# A minibinder against a Bet v I/Major latex protein from Linum

The starting design is a helical minibinder of 67 residues. It lays its second and third helices against the C-terminal helix and nearby loops of its target, a Bet v I/Major latex protein domain-containing protein from Linum. All structures and outcomes here come from computational prediction, not measurement.

Target sequence: MAQLQKLETKAPMKSPEKIAAFFRDSFTTLPRLLPDIFKTAEIVGGGHKAGPGSVMLFQYSLPGSPLMSMKVKWEEEAMDTEEEEEEEGKKSFTLTAIEGEVLEMYKGYSLKIEMDSNAGQSLWIIQYELANPNAPPLHAYIQVCNQLAKAFDKYC

Starting binder: SEEVEKLLKELAELAEELSKFPDYAADLETYEDFLKNDLPNMSPAQAEAQLSLFKGFFKMFLKEANQ

Predicted structure:
Amino acid sequence: MAQLQKLETKAPMKSPEKIAAFFRDSFTTLPRLLPDIFKTAEIVGGGHKAGPGSVMLFQYSLPGSPLMSMKVKWEEEAMDTEEEEEEEGKKSFTLTAIEGEVLEMYKGYSLKIEMDSNAGQSLWIIQYELANPNAPPLHAYIQVCNQLAKAFDKYC
Amino acid sequence: SEEVEKLLKELAELAEELSKFPDYAADLETYEDFLKNDLPNMSPAQAEAQLSLFKGFFKMFLKEANQ
Repeated sequence: MAQLQKLETKAPMKSPEKIAAFFRDSFTTLPRLLPDIFKTAEIVGGGHKAGPGSVMLFQYSLPGSPLMSMKVKWEEEAMDTEEEEEEEGKKSFTLTAIEGEVLEMYKGYSLKIEMDSNAGQSLWIIQYELANPNAPPLHAYIQVCNQLAKAFDKYC
Repeated sequence: SEEVEKLLKELAELAEELSKFPDYAADLETYEDFLKNDLPNMSPAQAEAQLSLFKGFFKMFLKEANQ
């Protein structure tokens, strides 16, 4: 019986409110920004902008590991999420894995990014279930989140 | 296990070197959290796999830091 679990990392930064715009406008540039990890990045169906409902495909390698790929869906906001009310100065979005080697190891894999402009920080939250008892723990993907946050802060 | 202990020793040395560079503080924090909260609950095989990934990341980081 698997339980939903979380890992998270907090990243101080100048303009956390702009992270969603980075993913919207610049996702396809990740291989230039983080070439040791990301090898390709594209929006399924073509184009250069993402947003809620978009499917984003990338190929990546964790250090010492083979090339892998992942498709993530940028989740659309549901009507009932309004009742969970974002605090003033905080917004969030969720990217959910829908295809990839990661789903052989983890079920329900998603990344939620909370952008807290009042606190000058972002909070990167991975939720998951283990699908395989031999799956490596998700800390490698938290390290990827740390690199994404640093790349965003450095280039924005 | 012997492999886990070897990796922990190697990572302690890499972490000390990496601590000289402020840009990697969050990465060290992620590792320290893993050691405290996750490693004790892992099988030796899971621990070895995860520590090997951290070692790969830390080597990559030190290469970047020395540029």

On binder helix 2, D27 and T30 form polar contacts along the target helix, while F34 and D38 meet target H139. On helix 3, F57 sits between that target helix and the loop carrying target P63, flanked by binder F54, M60 and F61.

## Helices 2 and 3 along the target helix

The first mutant combines Y24->E, A26->L and D38->N. Binder Y24 and A26 graze target K150 and N146, respectively, and D38 hydrogen-bonds to target H139. Against the target, it is predicted to perform far worse than the starting design, which remains the working design. The pose shifts, and neither L26 nor N38 keeps a steady contact. Losing the H139 bond may contribute.

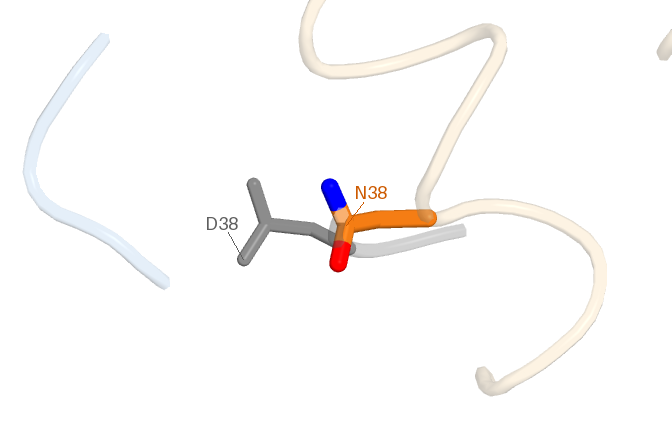
D38->N with the old binder overlaid on the new pose: old side chain gray, new orange, and target residues blue when close enough to draw (none here). Only one of the repeated predictions is pictured each time, with dashes for its possible hydrogen bonds; the discussion ignores those that don't recur across predictions.

Q50->D, F57->H and E64->G alter helix 3, where Q50 bonds to the backbone of target P137, F57 rests on target P63, A140 and Q143, and E64 lies near the like-charged target D36. Benchmarked against the working design, this mutant ranks far lower for predicted binding. No reliable pose emerges; a polar ring may suit position 57 poorly.

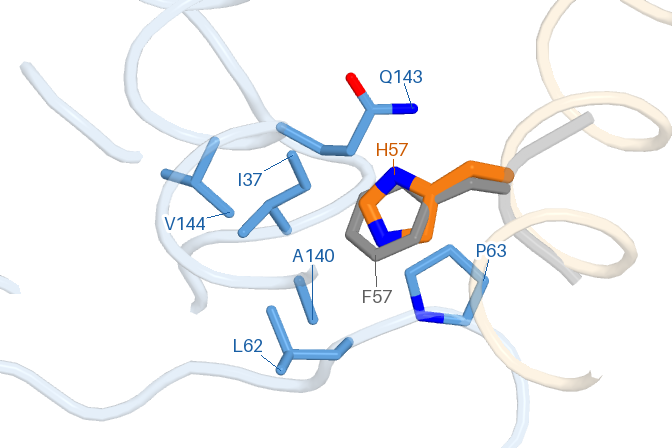
F57->H among target P63, A140 and Q143.

F34->Q, F57->I and M60->I replace the ring on target H139, the ring beside target P63, and the methionine against target D36, I37 and P63. The takeaway is that predicted binding deteriorates sharply. The binder's placement becomes uncertain, perhaps because three packing surfaces change together.

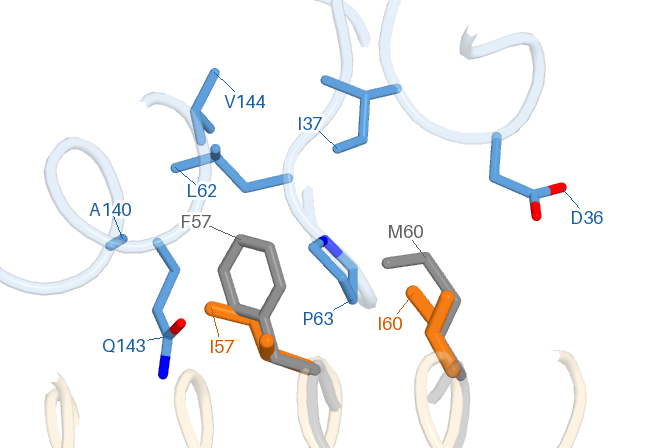
F57->I and M60->I, overlaid on the earlier pose, near target D36, I37 and P63.

D23->E and Y24->F change the loop before helix 2, where the D23 backbone bonds to target K150 and Y24 brushes it. As a result, predicted affinity decreases. F24 now leans on K150, but the backbone bond disappears, as does the bond from D27 to target Q147. The added packing apparently cannot compensate.

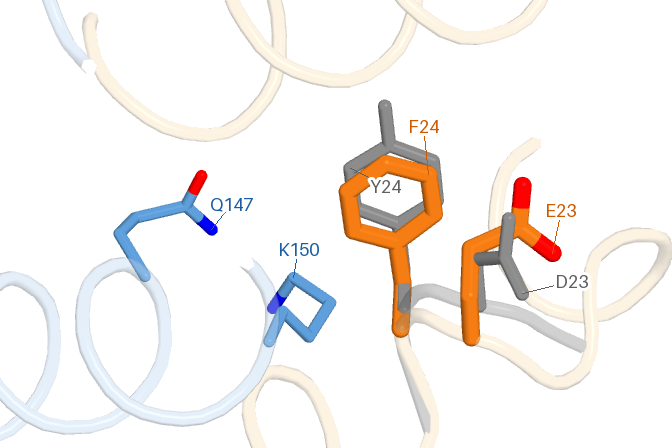
Y24->F and D23->E beside target Q147 and K150.

Next come A26->S, K36->E and M60->R. A26 skims target N146, binder K36 has no steady partner, and M60 covers target D36, I37 and P63. This mutant is predicted to perform far worse than the working design. S26 bonds to the backbone of target K10, while R60 keeps D36 and P63 but loses I37. Arginine may be too polar for this patch.

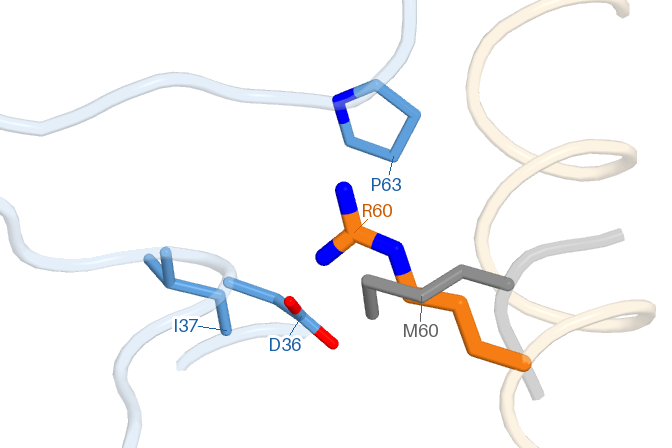
M60->R against target D36, I37 and P63.

T30->W accompanies F57->L. T30 fits against target I142 and Q143 and bonds to target N146, while F57 spans target P63 and A140. The pair ranks far below the working design for predicted binding. There is no dependable pose, and tryptophan is plausibly too large for the threonine's site.

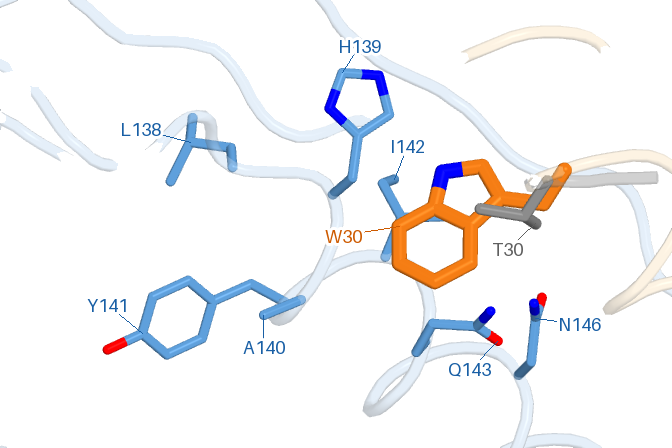
T30->W, overlaid on the earlier pose, near target I142, Q143 and N146.

F34->D and F57->Y put a charge where a ring meets target H139 and add a hydroxyl to the ring near target A140. Here, predicted binding deteriorates greatly. The pose is unresolved, but burying either polar group could be costly.

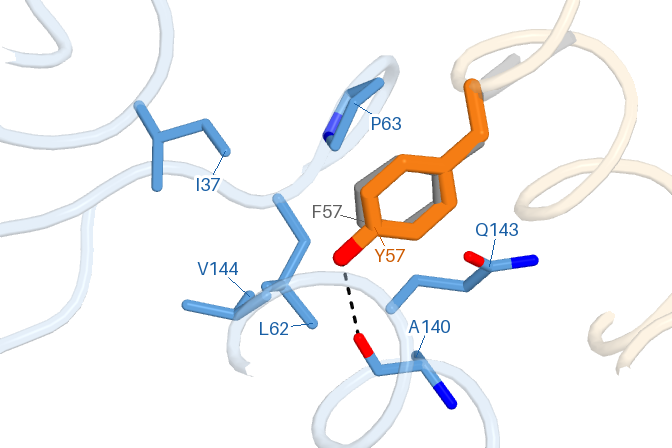
F57->Y among target P63, A140 and V144.

F57->Y returns with F34->N and F61->P, changing rings that contact target P63, H139 and Q147, respectively. With these substitutions, expected affinity falls steeply. Again no trustworthy pose appears. Proline may disrupt helix 3, although its effect cannot be separated from the others.

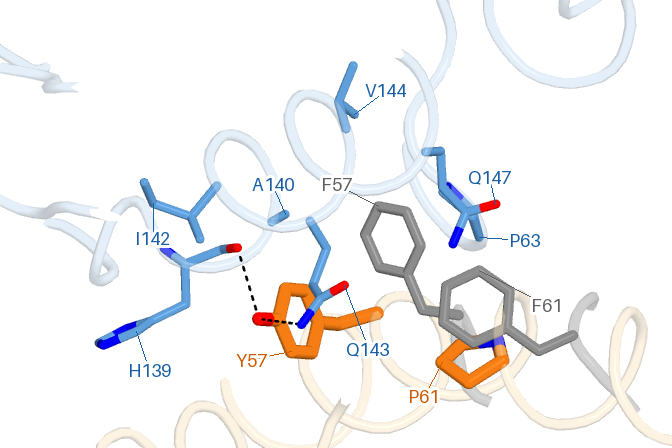
F57->Y and F61->P near target P63, Q143 and Q147.

A26->Y and D38->M replace a light touch on target N146 and a hydrogen bond to target H139. The mutant is predicted to perform worse than the working design. Y26 reaches target K10 and P12, and M38 lies against target P137 and H139. These added contacts do not explain the decline.

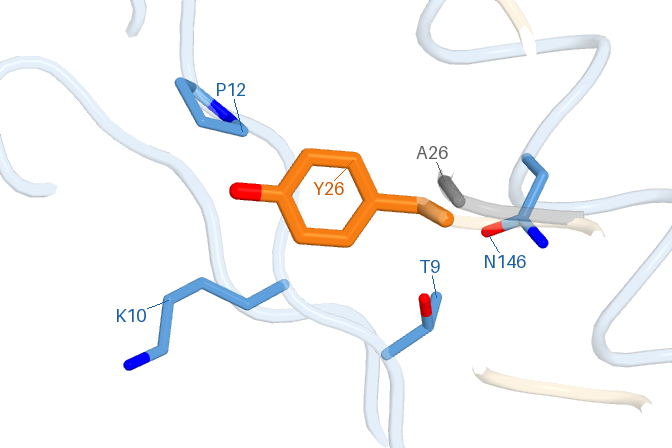
A26->Y near target K10, P12 and N146.

D27->T comes with Q50->E and M60->V. D27 bonds to target Q143, N146 and Q147 and forms a salt bridge with target K150; Q50 meets target P137, and M60 the patch around target I37. Compared with the working design, the mutant ranks far lower for predicted binding. T27 keeps only Q143, E50 moves to target P136, and V60 hardly reaches target D36. Dismantling the aspartate's network probably contributes.

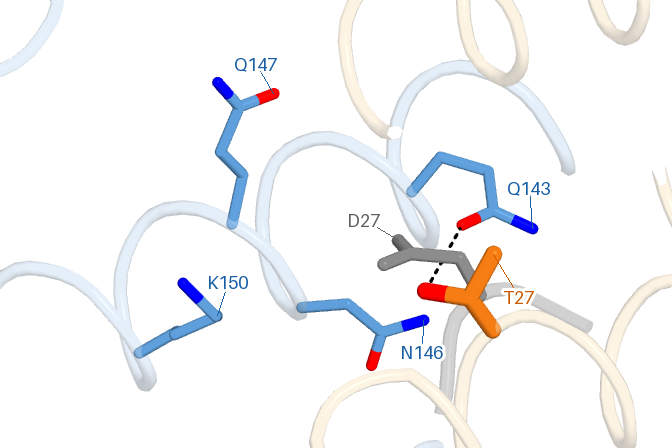
D27->T facing target Q143, N146, Q147 and K150.

## Around target H139 and the neighboring loops

F34->L, Q50->E and L53->I change the residues on target H139 and P137, plus a leucine that only skims target L62, P63, S65 and A140. The takeaway is that predicted binding improves, and all three enter the working design. L34 rests on H139 and bonds to it through the backbone, E50 meets target P136, and I53 engages L62. Binder T30 and D33 also gain H139 contacts, suggesting a closer fit around that histidine.

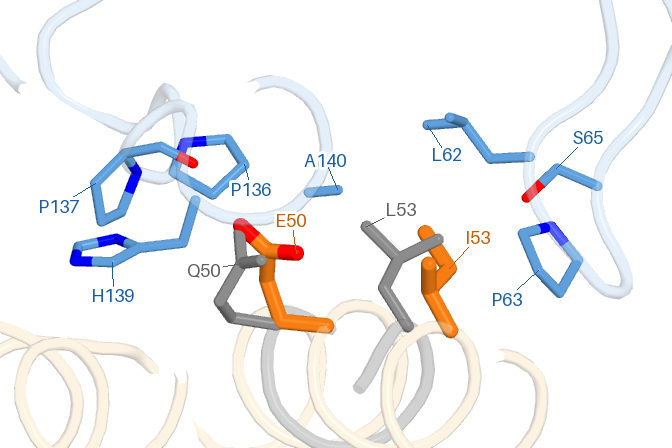
Q50->E and L53->I near target L62, P136 and P137.

D33->Y and M60->Y replace an aspartate now bonded to target H139 and a methionine resting on target D36. As a result, modelled affinity decreases sharply. Y33 touches H139 without a hydrogen bond, and Y60 finds no lasting partner, so either loss could be responsible.

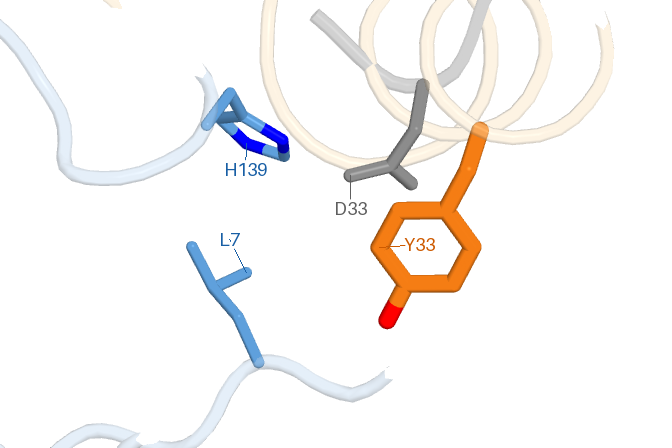
D33->Y beside target L7 and H139.

D38->Y pairs with F54->H. At this stage D38 lies against target P137 and H139, and F54 against target H139, A140 and Q143. The mutant is predicted to perform better than the working design, and both substitutions are kept. Y38 retains the same partners, while H54 keeps H139 and Q143. Tyrosine may offer the proline a broader surface, and histidine may suit its polar neighbors, but neither is tested alone.

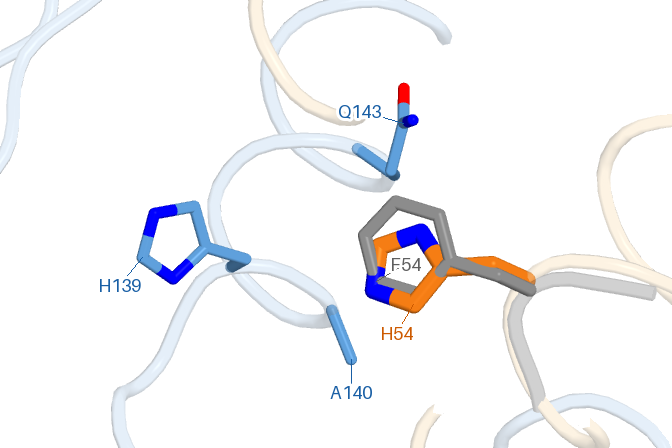
F54->H against target H139, A140 and Q143.

## Across the interface, from target K150 to P136

D23->E and F58->R alter residues that only graze target K150 and Q143, respectively. Benchmarked against the updated working design, this mutant ranks lower for predicted binding. E23 stays marginal and R58 makes no steady contact. Binder Y24, D33 and H54 lose packing, which suggests an indirect effect.

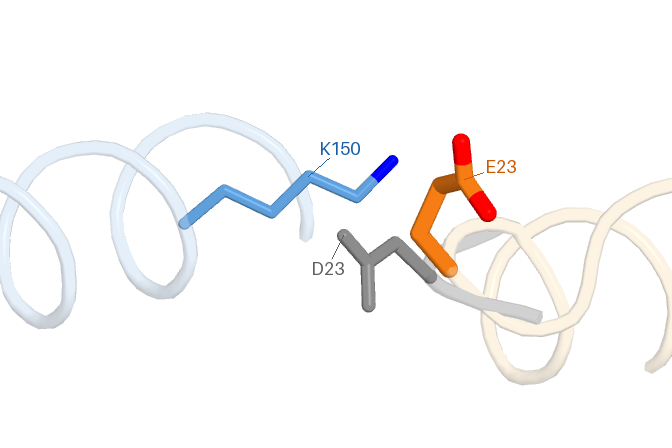
D23->E beside target K150.

D33->N, E50->P and F57->M change the partners of target H139, target P136, and the target pocket of P63, A140, Q143 and V144. Predicted binding holds about steady, so the working design stays. N33 preserves the hydrogen bond, P50 still meets P136, and M57 keeps P63 and Q143. Each seems to cover much of its predecessor's role.

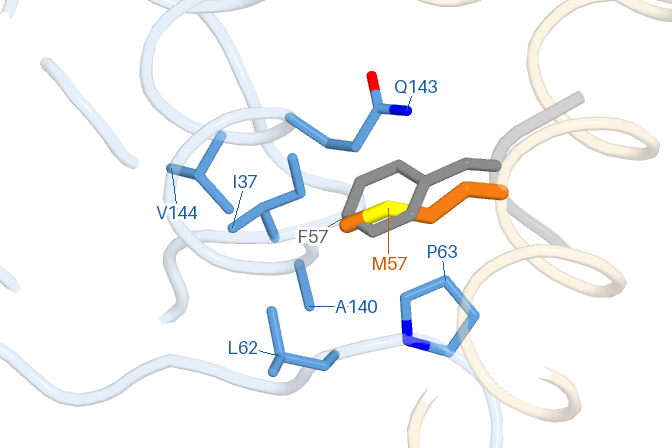
F57->M among target P63, A140, Q143 and V144.

F57->M is tried in that pocket again, with D33->L and F61->S. D33 bonds to target H139, and F61 covers target Q143 and Q147. This time, predicted affinity decreases. M57 remains well packed and S61 bonds to Q147, but L33 scarcely reaches H139. Since methionine is tolerated in the previous mutant, its companions are the likelier causes.

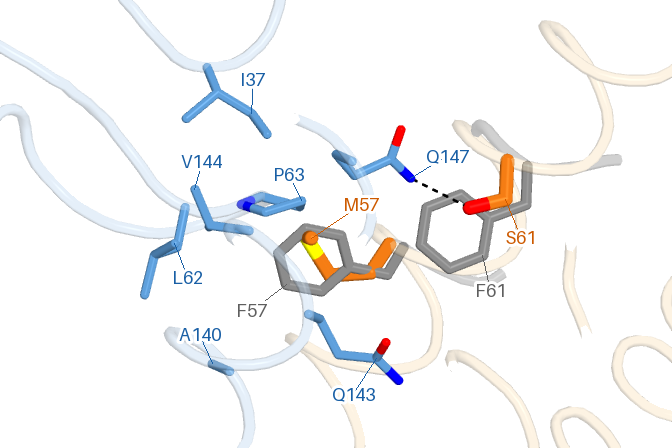
F57->M and F61->S near target P63, Q143 and Q147.

D33->S shortens the side chain bonded to target H139, while G56->W enlarges a residue that brushes target P63. Against the target, this mutant is predicted to perform worse than the working design. W56 settles on target P63 and G64, but S33 loses the H139 bond, probably for lack of reach.

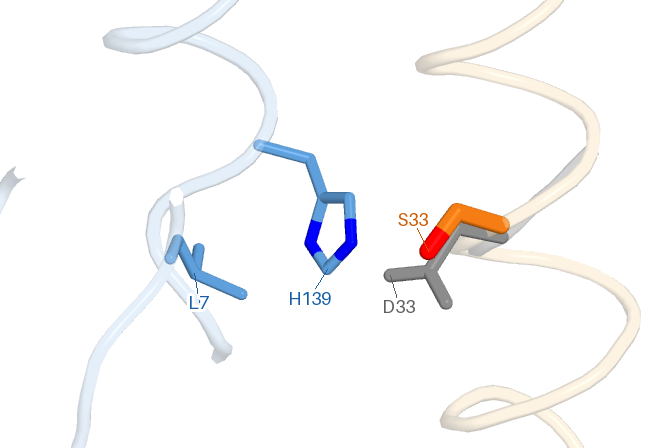
D33->S near target L7 and H139.

T30->D joins I53->M. T30 nestles against target H139, I142 and Q143 and bonds to target N146; I53 contacts target L62. The mutant ranks far below the working design for predicted binding. D30 bonds to target T9 and N146 but packs only against I142, while M53 adds target A140. Partly burying a charge may cost more than the extra bond returns.

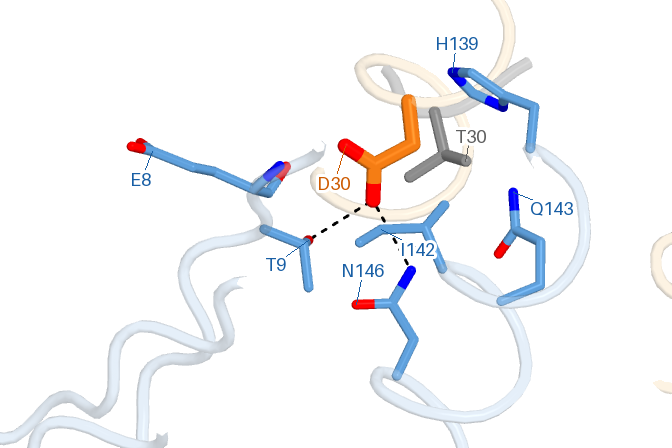
T30->D among target T9, I142 and N146.

Y38->L and E50->I replace the ring on target P137 and H139 and the glutamate on target P136. As a result, expected affinity decreases. L38 keeps both partners and I50 adds P137, so the contacts offer no clear explanation.

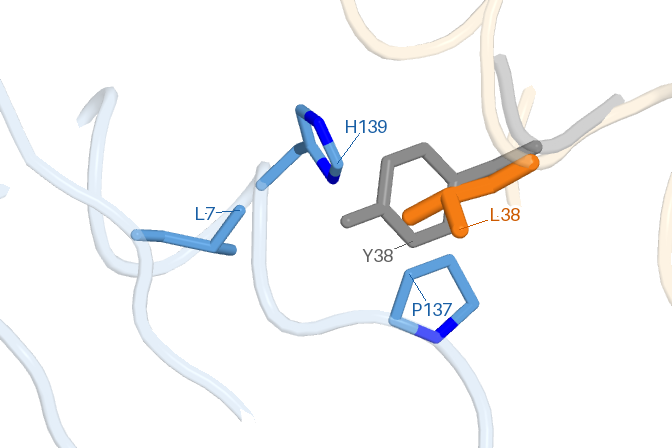
Y38->L beside target L7, P137 and H139.

## The interface as a whole

The best design carries F34->L, D38->Y, Q50->E, L53->I and F54->H. It ranks far above the starting design for predicted binding, and its interface is modelled with confidence.

Final binder: SEEVEKLLKELAELAEELSKFPDYAADLETYEDLLKNYLPNMSPAQAEAELSIHKGFFKMFLKEANQ

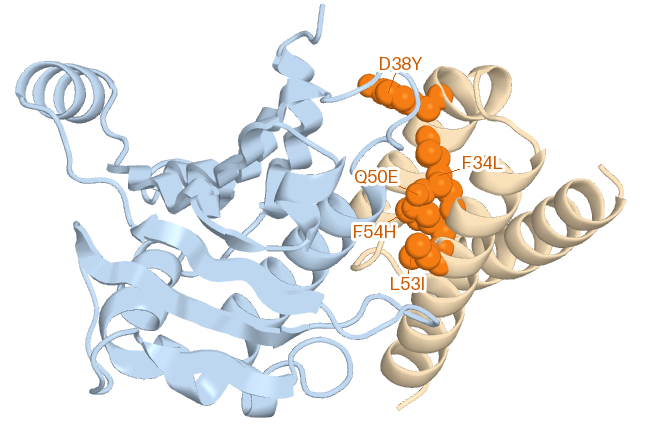
The final complex, with the target pale blue, the binder pale orange, and side chains that differ from the start as orange spheres.

Along the target helix, the predictions favor compact polar side chains: binder D27 to engage target N146 and K150, and a neutral T30 to fit beside target I142. Around target H139 and P137, they favor a hydrogen-bonding aspartate or asparagine at binder position 33, with packing from L34, Y38 and H54.

Elsewhere on helix 3, they favor E50 beside target P136 and a hydrophobic face: I53 on target L62, phenylalanine or possibly methionine at 57 between target P63 and Q143, M60 by target D36, and F61 over target Q143 and Q147.

They argue against charge or bulk at binder position 30, losing the hydrogen bonds at 27 or 33, polar side chains at 34 or 57, and replacing M60 or F61. Every mutant changes several residues, so these preferences remain inferences, and extra contacts alone do not guarantee better predicted binding.